# A minibinder interface with DndE

The target is DNA sulfur modification protein DndE from Alienimonas californiensis.

Target sequence: MSDSTSTEVSAPIVETVRLSRTARDQMLSLKRRTGIEGWNVLSRWALCVSLAEPTRPRDPGPAGDGGIEMTWRTFAGGDADLYAALIRQRCTADGLAADDATAVVQEFHRHLHRGVAYLVGERDLASVSQLVSKSLA

Starting minibinder: MRVRLDERQLELLDLRAVEFIERKLAGILEELEEELEDDDDDDEEFEEKFEDAFDHLLAFDAVGGDKERRERFRRSFEELWEKYERRRRRR

All structures and effects on binding described here come from calculation, not experiment.

## The central face of helix 2

Trial 1 puts phenylalanine in place of Ala59, a residue in the binder's helix 2 that only grazes the target's Cys48, Leu82 and Leu86. The mutation is predicted to weaken binding severely, and no reliable bound arrangement emerges. The gap between these residues probably has room for a methyl group but not for a ring. The starting design remains the baseline.

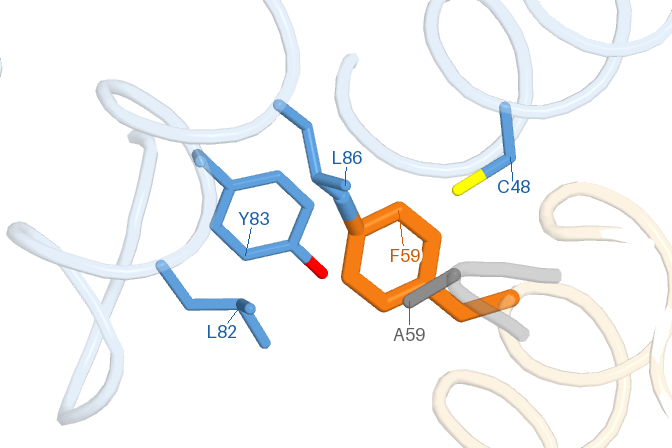
Phenylalanine in place of binder Ala59, near target Cys48, Leu82, Tyr83 and Leu86, with the old side chain gray, the new one orange and target residues blue. The close-ups each come from a single predicted structure, whose polar contacts are dashed; the text follows the consensus of the predictions, so the two can differ.

Trial 2 tests arginine in place of the binder's Leu58, which rests against the target's Trp45 and Cys48. Predicted binding is essentially unchanged, and leucine stays. Arginine reaches the same partners, perhaps because its aliphatic stem can stand in for leucine, although binder Asp55 loses its hydrogen bond to target Trp45.

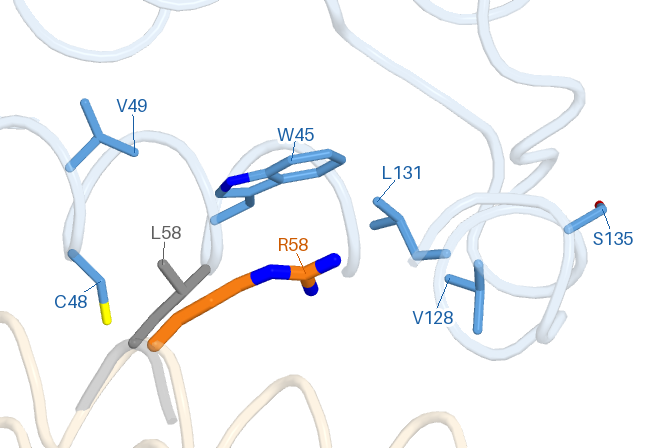
Arginine in place of binder Leu58, with target Trp45, Cys48, Val49 and Leu131.

Trial 3 combines lysine in place of Phe54 with threonine in place of Leu57. The binder's Phe54 lies against target Trp45, Leu131 and Val132, while Leu57 just brushes Val132. The pair is disfavored by the calculation and dropped. Lysine only skims target Val132 and Ser135, and threonine has no lasting partner. Lost hydrophobic contact likely outweighs a new backbone hydrogen bond between binder Leu15 and target Gln89.

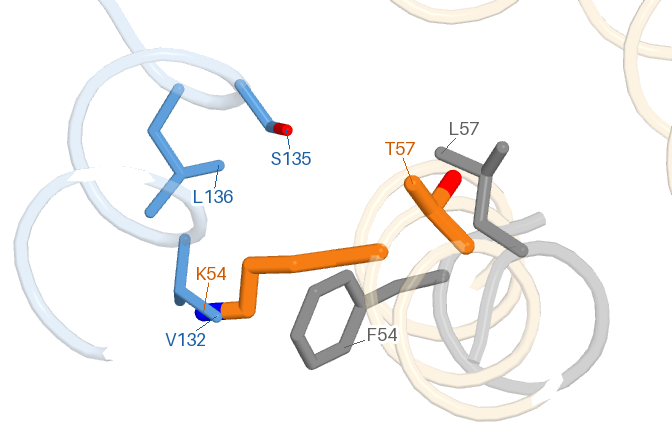
Lysine and threonine in place of binder Phe54 and Leu57, near target Val132, Ser135 and Leu136, with the old binder overlaid on the new pose.

Trial 4 introduces isoleucine in place of Val63, which contacts target Leu86, and glycine in place of Arg74, which extends from helix 3 to target Val132 and Leu136. Together they are predicted to strengthen binding, and both enter the baseline. Isoleucine keeps Leu86 and also reaches target Gln89, whereas glycine hardly meets Leu136 and binder Phe54 loses touch with Val132. Better filling by isoleucine is plausible, but neither mutation is tested alone.

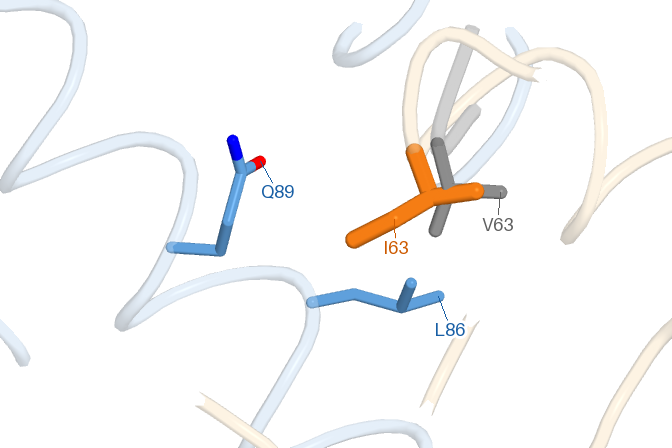
Isoleucine in place of binder Val63, with target Leu86 and Gln89.

## Helix 1 and the flanks of helix 2

Trial 5 pairs alanine in place of Leu12 with aspartate in place of Leu57. The binder's Leu12, in helix 1, leans on target Asp81 and Ala85, and Leu57 now lightly touches target Ser135 and Leu136. The combination is predicted to impair binding greatly and is discarded. The complex cannot be modelled with confidence. Shrinking one leucine and replacing the other with a charge near nonpolar surface could each contribute.

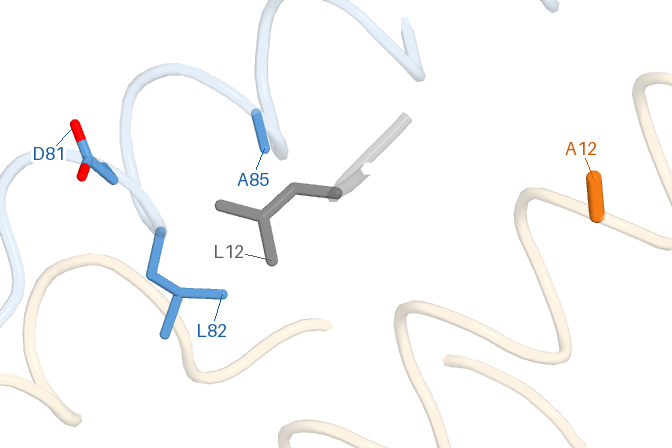
Alanine in place of binder Leu12, near target Asp81, Leu82 and Ala85, with the variant overlaid on the baseline's pose.

Trial 6 places serine in place of the binder's Asp55, which forms a salt bridge with target Arg44 and a hydrogen bond with target Trp45. The calculation shows no clear preference, so aspartate is retained. Serine keeps the hydrogen bond, while binder Phe50 gains contact with target Val128 and binder Glu51 with target Ile36 and Trp45. These gains may offset the missing salt bridge.

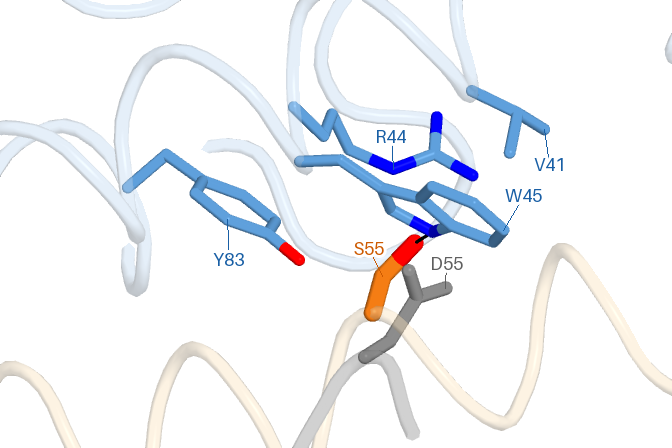
Serine in place of binder Asp55, with target Val41, Arg44, Trp45 and Tyr83.

Trial 7 uses tyrosine in place of the binder's His56, a hydrogen-bond partner of Asp79 in a target loop. This mutation is predicted to improve binding and joins the baseline. Tyrosine preserves the bond and also lies against Asp79 and target Leu82, while binder Leu13 picks up target Ala85. A larger ring tipped with a hydroxyl seems well suited to a spot where a carboxylate adjoins a nonpolar side chain.

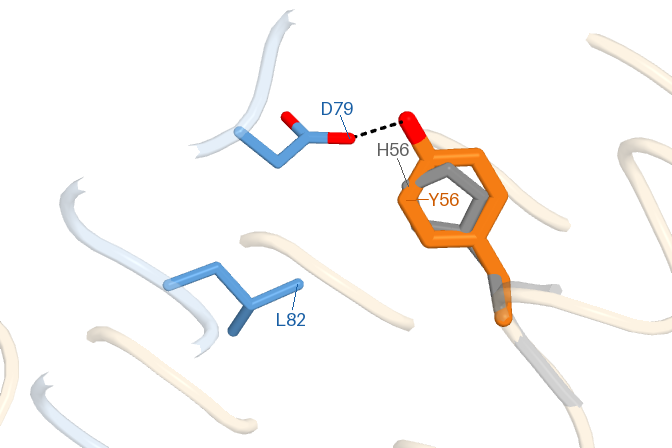
Tyrosine in place of binder His56, with target Asp79 and Leu82.

## Helix 3 and the binder's N-terminus

Trial 8 has serine in place of Arg4 and methionine in place of Glu78. Neither of these binder residues holds a persistent target contact in the baseline. The mutations are predicted to weaken binding and are left behind. Serine remains unengaged, and methionine actually gains contact with target Val132, so the contacts do not explain the result.

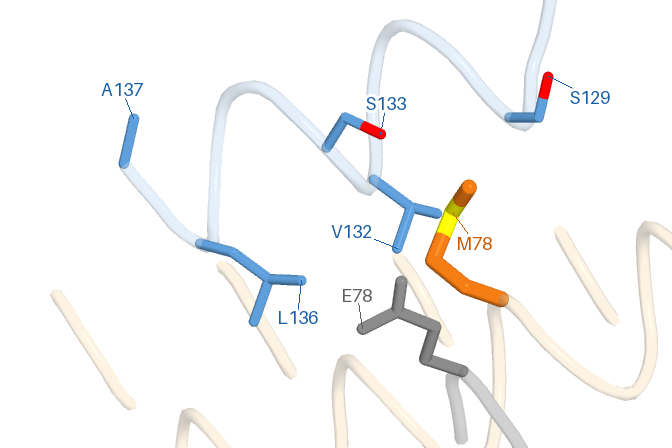
Methionine in place of binder Glu78, with target Ser129, Val132, Ser133 and Leu136.

Trial 9 takes histidine in place of the unengaged Arg4 and threonine in place of Trp81, whose ring covers target Ser129 and Val132. The calculation disfavors this variant, and the baseline stands. Histidine finds no partner, and threonine reaches only Ser129. Binder Phe77 takes up contact with Val132, but binder Arg70 loses its hydrogen bond to the backbone of target Ser135. Losing the broad ring may be costly, though a role for Arg4 cannot be excluded.

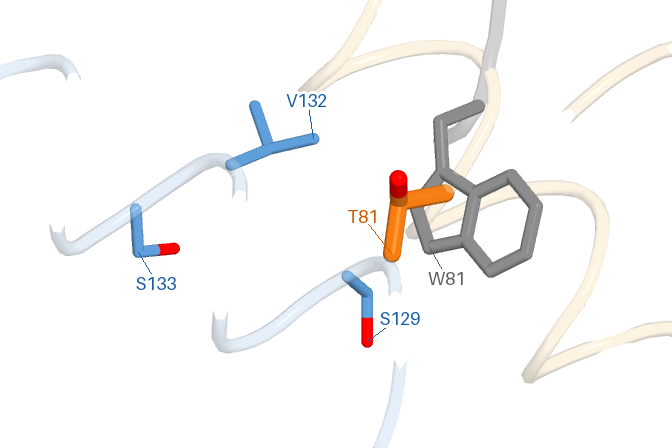
Threonine in place of binder Trp81, with target Ser129, Val132 and Ser133.

## The far end of helix 2 and the interface rim

Trial 10 sets leucine in place of Ala59 and glutamine in place of Asp61. The binder's Ala59 sits just within reach of target Cys48, Leu82 and Leu86, and Asp61 grazes target Ala52. Predicted binding weakens sharply, so neither mutation is kept. The model settles on no trustworthy complex. As with phenylalanine in trial 1, crowding at position 59 is the likely cause, although glutamine's share is unknown.

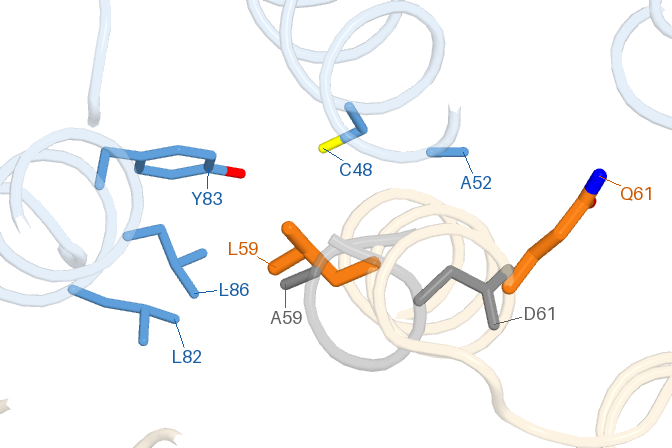
Leucine and glutamine in place of binder Ala59 and Asp61, with target Cys48, Ala52, Leu82 and Leu86.

Trial 11 brings histidine in place of Leu5, which contacts target Arg88, and lysine in place of Asp61, which skims target Ala52. Binding is predicted to stay about the same, and the baseline is unchanged. The binder shifts: lysine lies along Ala52 and hydrogen-bonds to the backbone of target Ala137, and helix 3 gains contacts with target Ser133 and Leu136. Meanwhile histidine disengages, and binder Met1 and Arg2 let go of target Ala101 and Asp99, respectively. The gains and losses appear to cancel.

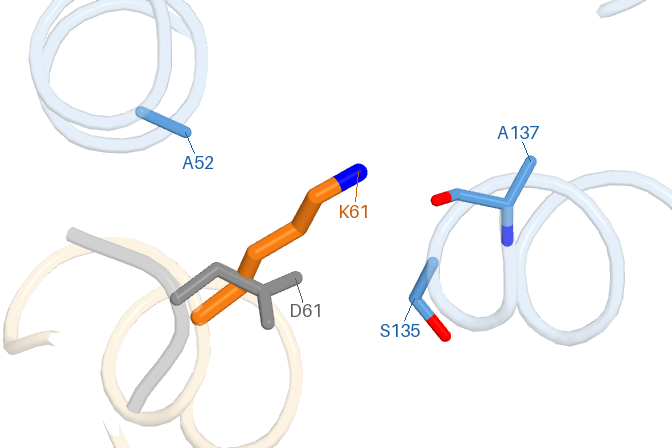
Lysine in place of binder Asp61, with target Ala52, Ser135 and Ala137.

Trial 12 examines glutamine in place of Glu71, a helix 3 residue with no regular target partner. The predicted effect is neutral, and the mutation is not adopted. Glutamine merely brushes target Leu136, suggesting that charge matters little at this peripheral position.

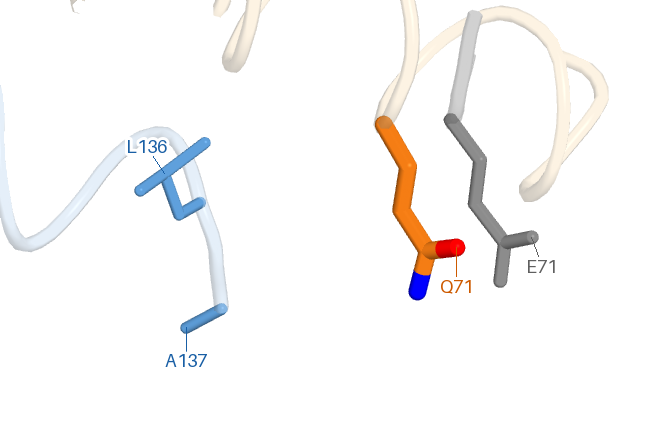
Glutamine in place of binder Glu71, with target Leu136 and Ala137.

Trial 13 joins arginine in place of Val3 with lysine in place of Ala62. The binder's Val3 touches target Asp99 and shares a backbone hydrogen bond with it, while Ala62 nestles against target Cys48 and Leu51. The pair is strongly disfavored by the calculation and set aside. No dependable binding geometry is found. A long, charged lysine probably fits poorly in alanine's nonpolar niche, but the arginine may also contribute.

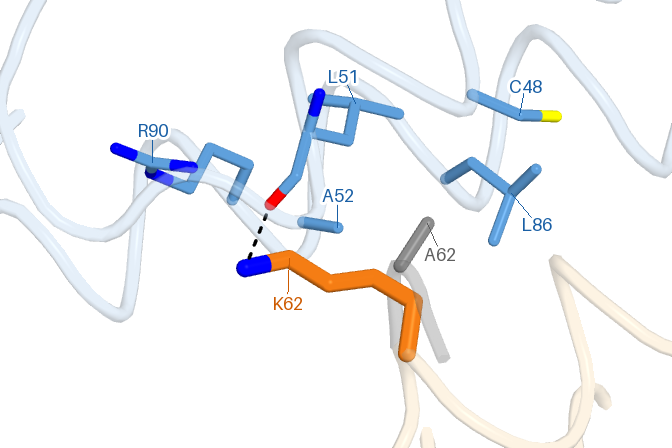
Lysine in place of binder Ala62, with target Cys48, Leu51, Ala52 and Leu86.

Trial 14 tries isoleucine in place of Val3, beside target Asp99, and isoleucine in place of Arg70, which hydrogen-bonds to the backbone of target Ser135. The mutations are predicted to impair binding substantially and are not carried forward. Position 3 keeps its contacts, position 70 loses its hold, and binder Leu13 trades target Ala85 for Ala98. Isoleucine's inability to replace arginine's hydrogen bond may be part of the cost.

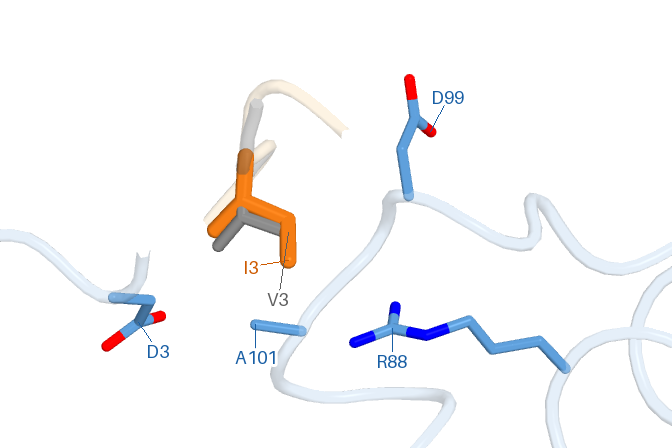
Isoleucine in place of binder Val3, with target Asp3, Arg88, Asp99 and Ala101.

Trial 15 combines histidine in place of Arg4, still without a partner, and proline in place of Ile63, which rests on target Leu86 and Gln89. The calculation heavily disfavors the result, and both are dropped. Histidine stays unengaged, and proline only grazes target Leu51 and Gln89. Binder Leu58 and Ala62 both lose target Cys48, despite a new hydrogen bond from binder Glu78 to target Ser133. Proline lacks a backbone NH and may distort helix 2.

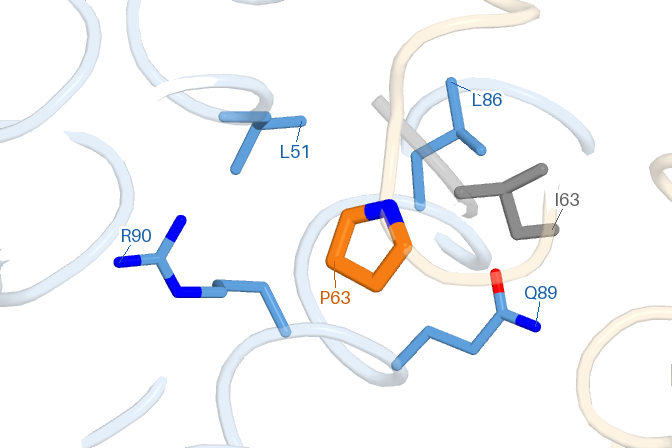
Proline in place of binder Ile63, with target Leu51, Leu86, Gln89 and Arg90.

## Around target Leu82 to Gln89, and near Leu136

Trial 16 places two mutations in helix 1: arginine in place of Asp14, which has no stable target contact, and isoleucine in place of Ala17, which lightly touches target Leu82. They are predicted to strengthen binding, and both become part of the baseline. Arginine lies against target Gln89 and isoleucine against target Ala85. Binder Leu10 gains a backbone hydrogen bond to Gln89 and contact with target Thr92, while the binder's N-terminus loses contacts with target Asp99, Asp100 and Ala101. The longer side chains seem jointly to seat helix 1 better.

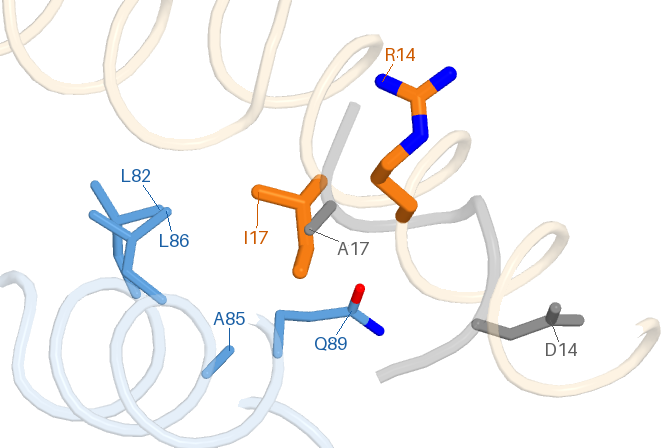
Arginine and isoleucine in place of binder Asp14 and Ala17, with target Leu82, Ala85, Leu86 and Gln89.

Trial 17 tests phenylalanine in place of Ala62, next to target Cys48 and Leu51, with tyrosine in place of Phe77, which skims target Val132. This pair is predicted to weaken binding greatly and is not retained. Both rings find partners: Phe62 meets target Leu51, Ala52, Leu86 and Arg90, and Tyr77 meets target Val128 and Val132. However, position 62 loses Cys48, and binder Leu10 loses its bond to target Gln89. Bulk at position 62 may wedge the binder out of place, consistent with trial 13.

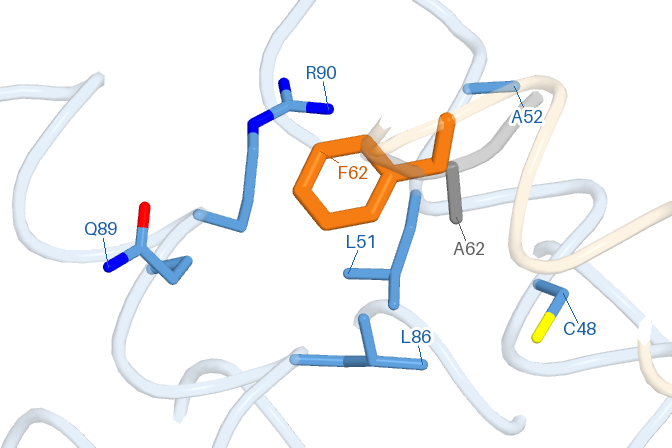
Phenylalanine in place of binder Ala62, with target Cys48, Leu51, Ala52, Leu86 and Arg90.

Trial 18 puts glutamate in place of the binder's Ile21, which sits against target Leu82. The calculation strongly disfavors it, so isoleucine stays. Glutamate scarcely reaches Leu82, binder Phe20 loses that same partner, and binder Ile17 loses target Ala85. A carboxylate probably disrupts this hydrophobic cluster.

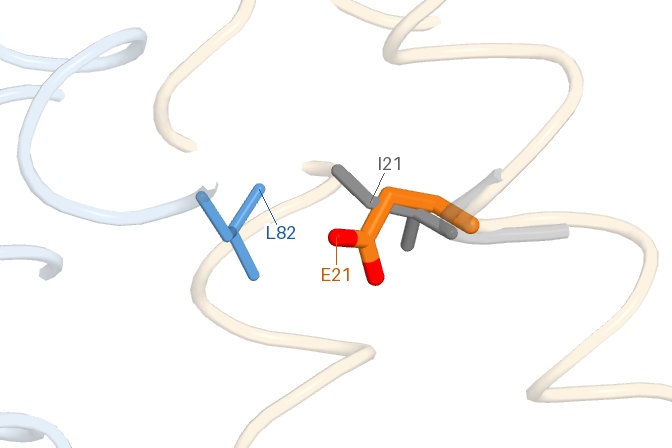
Glutamate in place of binder Ile21, with target Leu82.

Trial 19 returns to glutamine in place of the binder's Glu71, which now just touches target Leu136. Again no appreciable change in binding is predicted, and glutamate remains. Glutamine makes no lasting contact, as might be expected at the rim.

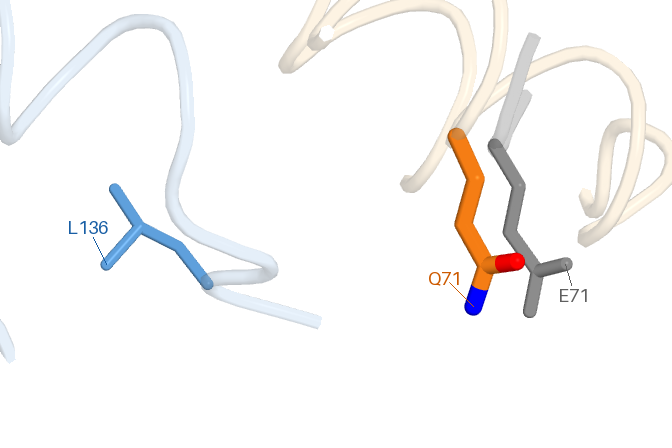
Glutamine in place of binder Glu71, with target Leu136.

## The interface as a whole

The best design is the baseline from trial 16, carrying Arg14, Ile17, Tyr56, Ile63 and Gly74. It is strongly favored over the starting design by the calculation, and its interface is modelled with confidence.

Final sequence: MRVRLDERQLELLRLRIVEFIERKLAGILEELEEELEDDDDDDEEFEEKFEDAFDYLLAFDAIGGDKERRERFGRSFEELWEKYERRRRRR

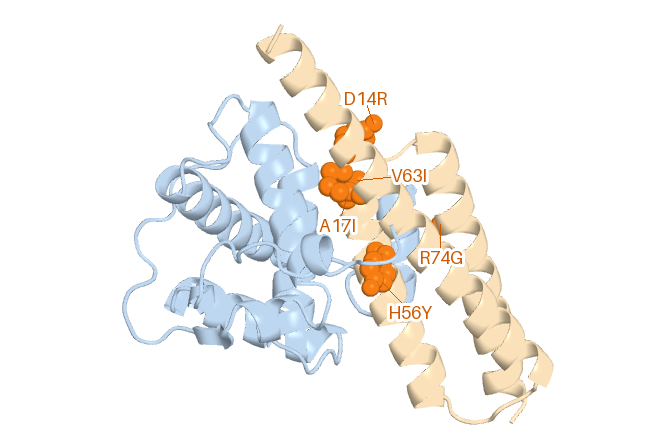
The final complex, with the target pale blue, the binder pale orange and side chains that differ from the start as orange spheres.

The predictions favor a largely hydrophobic helix 2 with carefully matched side-chain sizes. Binder Phe54 covers target Trp45, Leu131 and Val132, with Leu57 and Leu58 alongside, and Ile63 reaches target Leu86 and Gln89. Binder positions 59 and 62, near target Cys48, appear to need something as small as alanine. Tyrosine at binder position 56 suits the junction of target Asp79 and Leu82. Binder Asp55 engages target Arg44 and Trp45, though serine does about as well.

In helix 1, the calculations favor nonpolar side chains at positions 17, 20 and 21 against target Leu82 and Ala85, with Arg14 and Leu10 beside target Gln89. In helix 3, they support keeping Trp81 and Arg70, although neither was changed alone and Arg70 is not among the final contacts. Binder positions 58 and 71 tolerate the substitutions tried.

The predictions argue against bulk at positions 59 and 62, a negative charge at 21, proline at 63, and polar replacements for the Phe54 and Leu57 pair. Added contacts alone do not ensure better predicted binding, especially when neighboring residues lose theirs.